# Fitting a nanobody to the sulfurtransferase subunit TusB

A tryptophan on a β-strand marks this site on TusB, a sulfurtransferase complex subunit from a Thorarchaeota archaeon. Nearby lie a largely hydrophobic helix and a strand with backbone groups free to pair. All structures and binding effects here are computed, not measured.

Target sequence: MKVVLVKVLIWISDECKSLFEVVDGIKKSGNEVGLLLVQDGVFQADKGNPCSKGVMKLGVPVYAARPHVQERGLEGRLTPGVSLVDFGDMVDLAMDKYEMIVSL

Starting nanobody: QVQLVESGGGLVQAGGSLRLACIASGRTVDFDIMAWFRQAPGKEREFVAAIFVLFGATYYGESVKGRFTISRDNAKNTVYLQMNRLKPEDTAVYFCAAIQIVPGGSPLGRRQAFWGQGTQVTVSS

Predicted starting complex, target first:
Amino acid sequence: MKVVLVKVLIWISDECKSLFEVVDGIKKSGNEVGLLLVQDGVFQADKGNPCSKGVMKLGVPVYAARPHVQERGLEGRLTPGVSLVDFGDMVDLAMDKYEMIVSL
Amino acid sequence: QVQLVESGGGLVQAGGSLRLACIASGRTVDFDIMAWFRQAPGKEREFVAAIFVLFGATYYGESVKGRFTISRDNAKNTVYLQMNRLKPEDTAVYFCAAIQIVPGGSPLGRRQAFWGQGTQVTVSS
Repeated sequence: MKVVLVKVLIWISDECKSLFEVVDGIKKSGNEVGLLLVQDGVFQADKGNPCSKGVMKLGVPVYAARPHVQERGLEGRLTPGVSLVDFGDMVDLAMDKYEMIVSL
Repeated sequence: QVQLVESGGGLVQAGGSLRLACIASGRTVDFDIMAWFRQAPGKEREFVAAIFVLFGATYYGESVKGRFTISRDNAKNTVYLQMNRLKPEDTAVYFCAAIQIVPGGSPLGRRQAFWGQGTQVTVSS
């Protein structure tokens, strides 16, 4: 019998948002979770942002939209482990790697 | 149930133009991302173009940049791909894709990404 897991991509556009309870709840239910940081959400991957420490402690893949990182001057300031993606990659994540895209 | 239906494909000589359309039908849904992909026989699917509605942005694959233009109508249920200066290398089945982003708290497992059936584009030399 096959156990069905939902692969959830969380779409984050706010620069400082508490994510732990939401991410933990989804993981506890047997699902996979990834984070996609877009627009001001990319500041959650800025080494200098107090909120960025929380993002990496979640223990899930973290992606950031390269155009939005570039627009905000963050290219040299990203927390290690964050994957930069172009818009084409974001479509591939949404169509192939993940099954549900949720905004917070 | 959402269905995406592509049209406008066909046979065209190199240097020519085609305009593809992708029409969403069924339950009315505002899509947040609408895109075109293509796949030639024996090759992996290739990203062609996308509209990100929330960003007001379009994005193109390198092989088509400057030749193809993606657009959508004001009703938000049709997306177009204008293909100019077509080359034999553009020969492929072209697929429309549409993605809905749902608010937090929605039931897990709800389908949000949709593919069309594809339309053949053949560019002869």

Residues are numbered sequentially along each chain, not by an antibody scheme. Mutations are always in the binder, and each candidate is made from the best design so far, called the parent.

At the start, the binder's CDR2 lies between target W11 and the helix bearing F87 to D96. CDR3 reaches from that helix to the target strand M100 to S103, pairing with its backbone.

## 1. A57L, G104Y, L108E

Versus the parent, A57L with G104Y and L108E is predicted to bind about equally well. In CDR3, Y104 keeps its backbone hydrogen bond to target S103 and reaches target V22, I26 and L104. However, binder E108 largely gives up target M100, and L57 in CDR2 finds no steady partner. Gains and losses may cancel, and the parent stays.

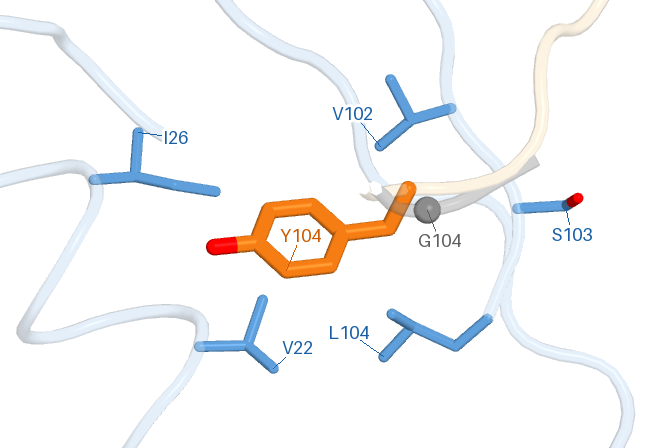
G104Y near target V22, I26 and L104, with the old side chain gray, the new one orange and target residues blue. In every panel, a dashed line is a polar contact in that particular model; a bond that most other predictions lack is treated as absent in the text.

## 2. F52W, I101M, R110K

Modelling F52W, I101M and R110K gives greatly impaired binding. The larger W52 in CDR2 reaches target W11 and V38 but leaves V91, while binder F55 loses target H68, F87 and M90. Binder M101 keeps the isoleucine's partners, and K110 only grazes target E99. Crowding between the CDR2 rings is a plausible cause.

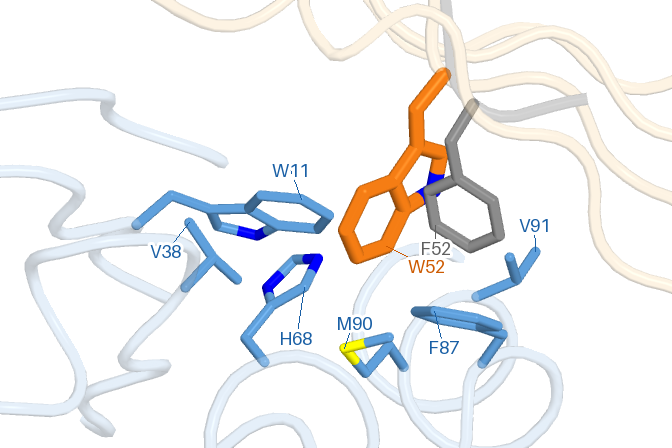
F52W among target W11, V38, F87, M90 and V91.

## 3. F55N, I101V

Were the binder to take on F55N and I101V, the predicted result would be a large loss of binding. No reliable complex emerges, so the new contacts are unknown. In the parent, F55 nestles among target W11, V38, Q39, H68, F87 and M90, and binder I101 also touches W11. Both mutations remove nonpolar surface there.

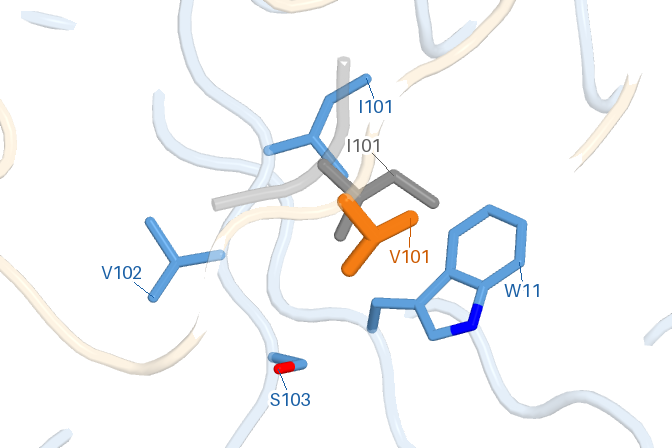
I101V beside target W11, I101 and S103.

## 4. L54I, R110K, A113G

Consider L54I, R110K and A113G, which together are predicted to help binding. In CDR2, I54 settles against target W11, which leucine only brushed. In CDR3, K110 forms a salt bridge with target E99, and R111 gains a backbone hydrogen bond to the same residue. Binder G113 loosens its contact with target M95, perhaps letting the loop adjust. All three mutations enter the new parent.

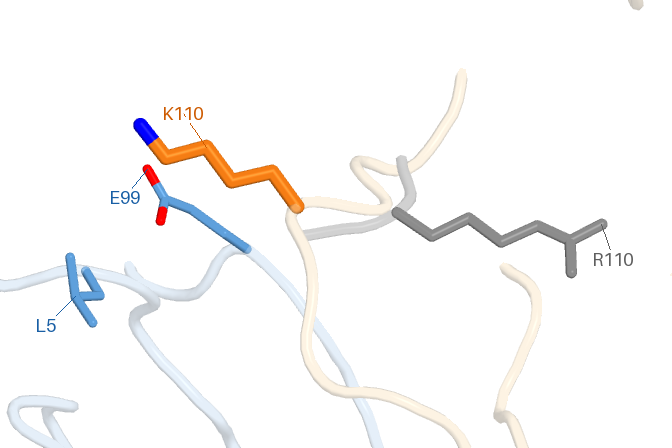
R110K near target L5 and E99, with the old binder laid onto the new pose.

## 5. S106F, G113Y, F114I

For the S106F, G113Y and F114I variant, computed binding shows a large loss relative to the parent. Binder F106 reaches target I26, Y113 meets target M95, E99 and the Y98 backbone, and I114 has no steady partner. Meanwhile binder V102 loses its side-chain contacts with target M100 and V102, suggesting that the added rings unsettle CDR3.

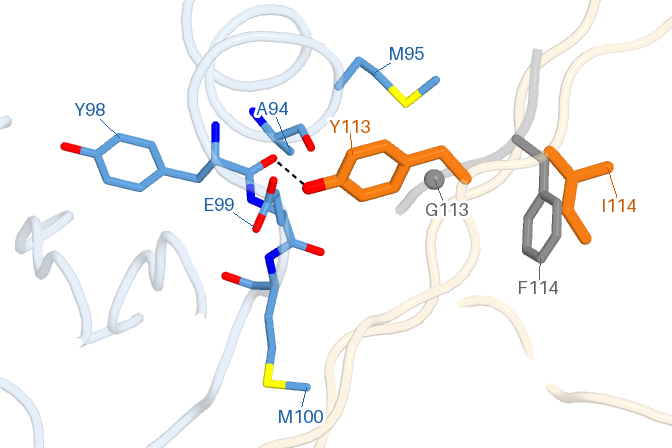
G113Y and F114I near target M95, Y98 and E99.

## 6. G104L, S106K, L108K

Relative to the parent, G104L, S106K and L108K seem to disfavor the modelled complex. Binder L104 gains target V22 and L104, but neither lysine finds a lasting partner. Binder positions 102 and 108 both lose target M100, a nonpolar side chain that offers little to a charged group.

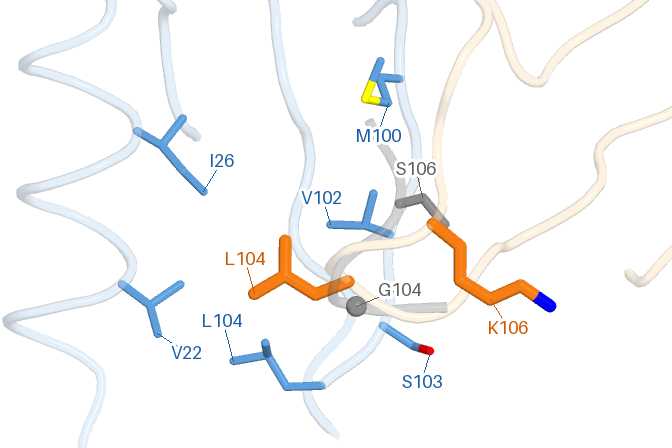
G104L and S106K near target V22, M100 and L104.

## 7. F55K, I101F, F114L

Versus the parent, F55K with I101F and F114L is predicted to bind far worse. The model cannot place the binder reliably. Lysine would bring a charge into the largely nonpolar pocket beside target W11, and binder F101 might crowd the same tryptophan. Binder F114 had only skimmed target M95.

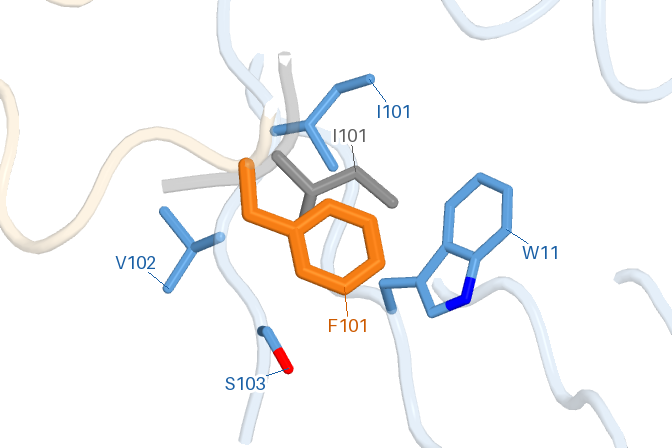
I101F beside target W11, I101 and S103.

## 8. F55W, Y59H, P103V

The model's verdict on F55W, Y59H and P103V is severely impaired binding. Binder W55 keeps all the phenylalanine's partners, H59 still meets target F87, and V103 remains peripheral. Binder V102 and L108 lose target M100, although Q112 picks it up. These shifts do not clearly explain so large a decline.

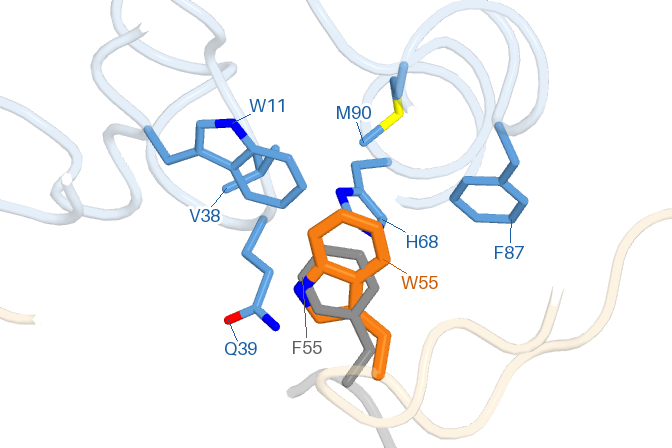
F55W among target W11, V38, H68, F87 and M90.

## 9. F55W, V102A, R111Y

With F55W, V102A and R111Y, the binder would be expected to lose binding strength. Binder A102 keeps its backbone bonds but no longer reaches target M100, which Y111 now touches, and binder I99 loses target A94. W55 again retains the pocket contacts. Its presence in both this candidate and the previous one hints at a poorer fit, though it is never tested alone.

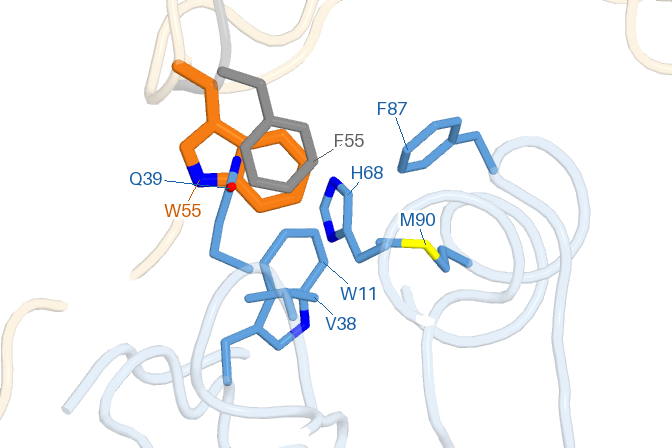
F55W with target W11, Q39, H68 and F87.

## 10. V102H, G104V, Q112S

Take V102H, G104V and Q112S, a combination predicted to help binding. Binder H102 preserves the backbone pairing with target I101 and S103, and V104 adds nonpolar contacts with target V22, V102 and L104. The small S112 fits against target M100 and hydrogen-bonds to the target I101 backbone. This closer fit along the strand apparently outweighs losing the salt bridge from binder K110 and the contact of binder L108 with target M100. The candidate becomes the parent.

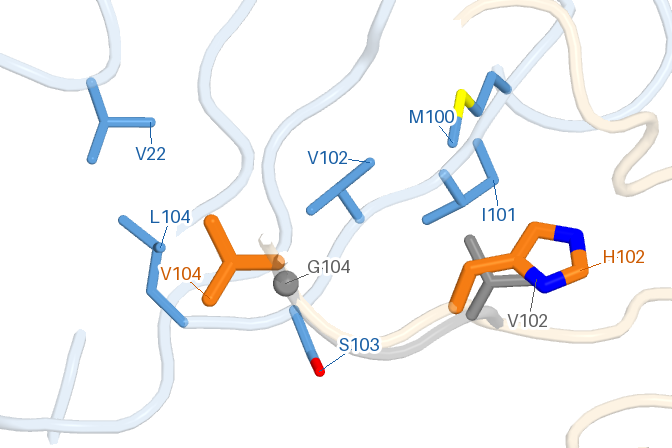
V102H and G104V along target M100 to L104, near V22.

## 11. A98L, I99F

When binding is computed for A98L with I99F, the result is a large loss against the parent. At the base of CDR3, F99 adds target V91 to the isoleucine's partners, A94 and M95, while L98 makes no steady contact. Binder V104 loses target V22. Extra bulk may shift the loop, but the contacts leave the cause unclear.

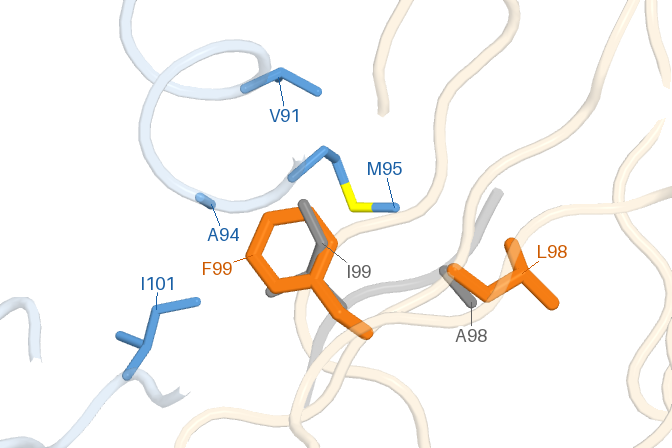
I99F and A98L near target V91, A94 and M95.

## 12. F52D, P103L, G113D

Relative to the parent, F52D, P103L and G113D appear in the model to strongly disfavor complex formation. No dependable pose results. Aspartate replaces a ring that covered target F87, M90 and V91, where burying a charge should be costly. Binder D113 would lie near the acidic target E99, while binder position 103 had little contact to lose.

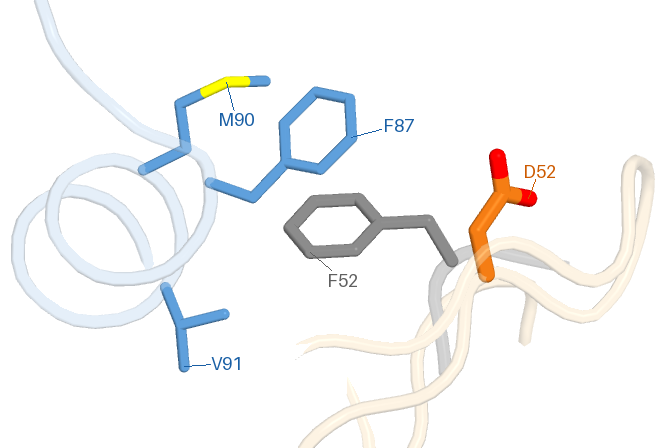
F52D near target F87, M90 and V91, with the variant laid onto the earlier design's pose.

## 13. F52L, I99D, G113S

Versus the parent, F52L with I99D and G113S is expected to bind much worse. Binder L52 falls short of target M90, and D99 sets a carboxylate against the nonpolar target A94 and M95. Binder S113 makes only glancing contact, and its neighbor S112 loses the backbone bond to target E99. Both helix coverage and strand pairing seem to suffer.

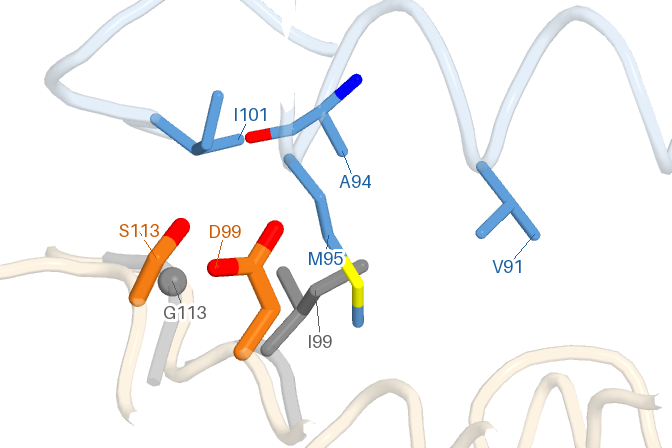
I99D and G113S near target V91, A94 and M95.

## 14. I33V, F55L, G109L

Modelling I33V, F55L and G109L gives sharply impaired binding. V33 in CDR1 still meets target W11, and L109 in CDR3 reaches target V4. Binder L55, however, retains only target Q39, and I54 loses target W11. Leucine is hydrophobic but apparently cannot fill the pocket as a flat ring does.

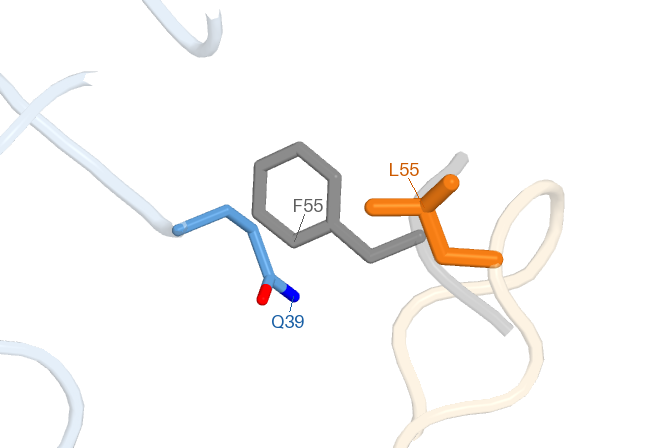
F55L near target Q39, with the old binder laid onto the new pose.

## 15. H102Q, P103Y

Were the binder to adopt H102Q and P103Y, predicted binding would be about unchanged. Binder Q102 keeps the backbone bonds and the contact with target M100, while Y103 stays as peripheral as proline. Binder V104 loses target V22. This stretch seems to rely more on its main chain than on side-chain identity, and the parent stays.

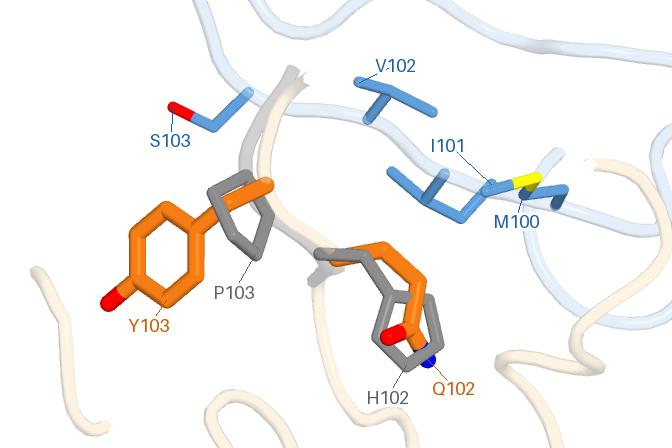
H102Q and P103Y along target M100 to S103.

## 16. I33L, I101G

Consider I33L with I101G, predicted to hurt binding badly. Binder L33 keeps target W11 and adds V91, but G101 has no side chain to bridge target W11 and the paired strand. Binder V104 also loses its backbone bond to target S103, suggesting that the isoleucine helps hold the pairing in place.

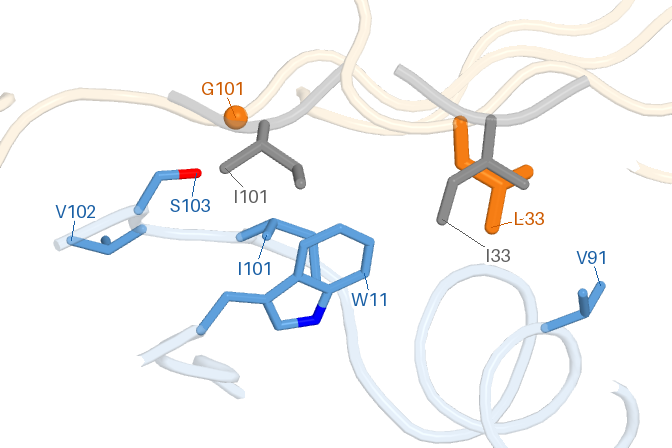
I101G and I33L near target W11, V91, I101 and S103.

## 17. F55I, I101T, P103S

For the F55I, I101T and P103S variant, computed binding falls far below the parent's. Binder I55, like leucine before it, keeps only target Q39. Binder T101 retains its partners and S103 stays marginal, but V104 loses target V22 and its backbone bond to target S103. An underfilled pocket and frayed pairing probably both contribute.

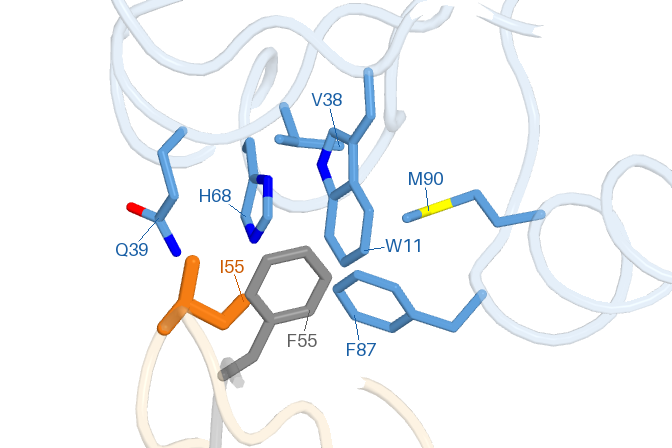
F55I among target W11, Q39, H68 and F87.

## 18. A50T, S106T

Relative to the parent, A50T and S106T seem to favor the modelled complex. T50 in CDR2 now rests against target V91, and T106 in CDR3 against target M100, each apparently closing a small gap. Binder F52 gains target W11 and Y59 gains target D86, although V104 loses target V22 and V102. Both threonines pass into the new parent.

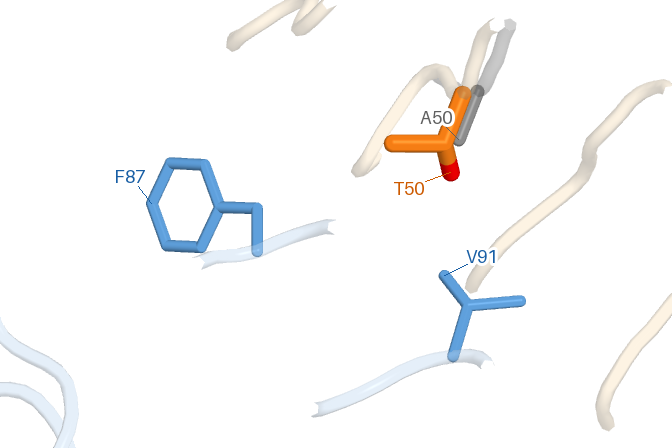
A50T beside target F87 and V91.

## 19. T50S, I101R, L108I

Versus the parent, T50S with I101R and L108I is predicted to bind worse. Without the methyl group, binder S50 scarcely reaches target V91, and F52 loses target W11. Binder R101 keeps the isoleucine's partners but brings a charge with no salt bridge. New contacts from binder I108 to target V6 and I26 apparently do not compensate, and the parent stays.

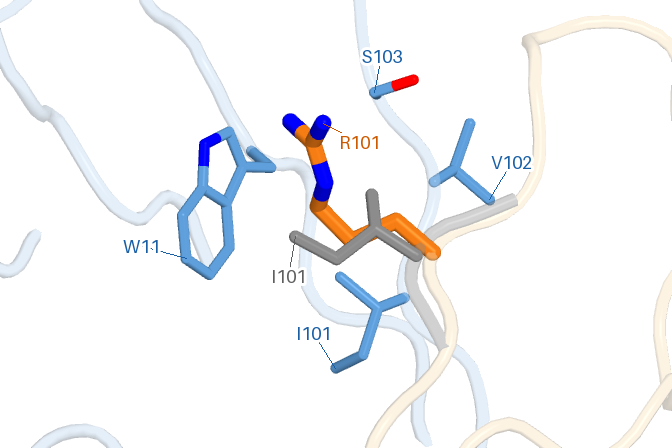
I101R beside target W11, I101 and S103.

## What the target asks of a binder

The best design is candidate 18, which carries A50T, L54I, V102H, G104V, S106T, R110K, Q112S and A113G. Its modelled interface is confident, and it is predicted to bind far better than the starting nanobody.

Final sequence: QVQLVESGGGLVQAGGSLRLACIASGRTVDFDIMAWFRQAPGKEREFVATIFVIFGATYYGESVKGRFTISRDNAKNTVYLQMNRLKPEDTAVYFCAAIQIHPVGTPLGKRSGFWGQGTQVTVSS

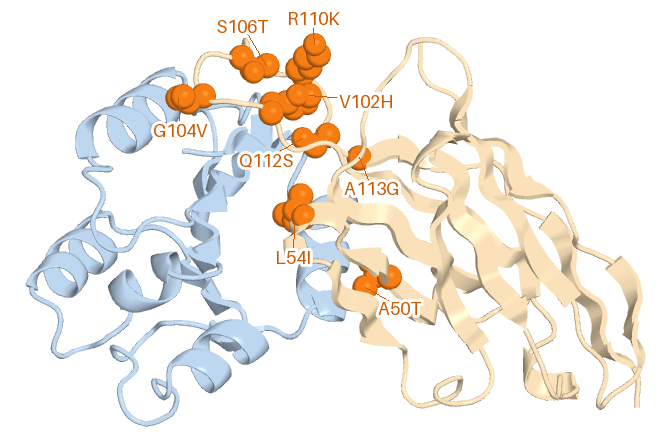
The final complex, with the target pale blue, the binder pale orange and side chains that differ from the start as orange spheres.

The predictions favor a hydrophobic core around target W11 and the helix: phenylalanine at binder positions 52 and 55, and isoleucine at 33, 54, 99 and 101. Every candidate altering 52, 55, 99 or 101 fares worse, although mutations always come in groups and individual effects remain inferences. The binder framework supports this core, with F37, F47 and W115 against the helix and R45 in a salt bridge with target D96.

Along the target's E99 to S103, the predictions favor backbone hydrogen bonds from binder positions 102, 104 and 112. Histidine or glutamine appears acceptable at 102. Compact side chains suit the margins: threonine at 50 and 106, valine at 104, serine at 112 and glycine at 113.

The models argue against charges on the nonpolar surfaces, against shrinking or enlarging the core side chains, and against bulk that unsettles CDR3, even when it brings new contacts.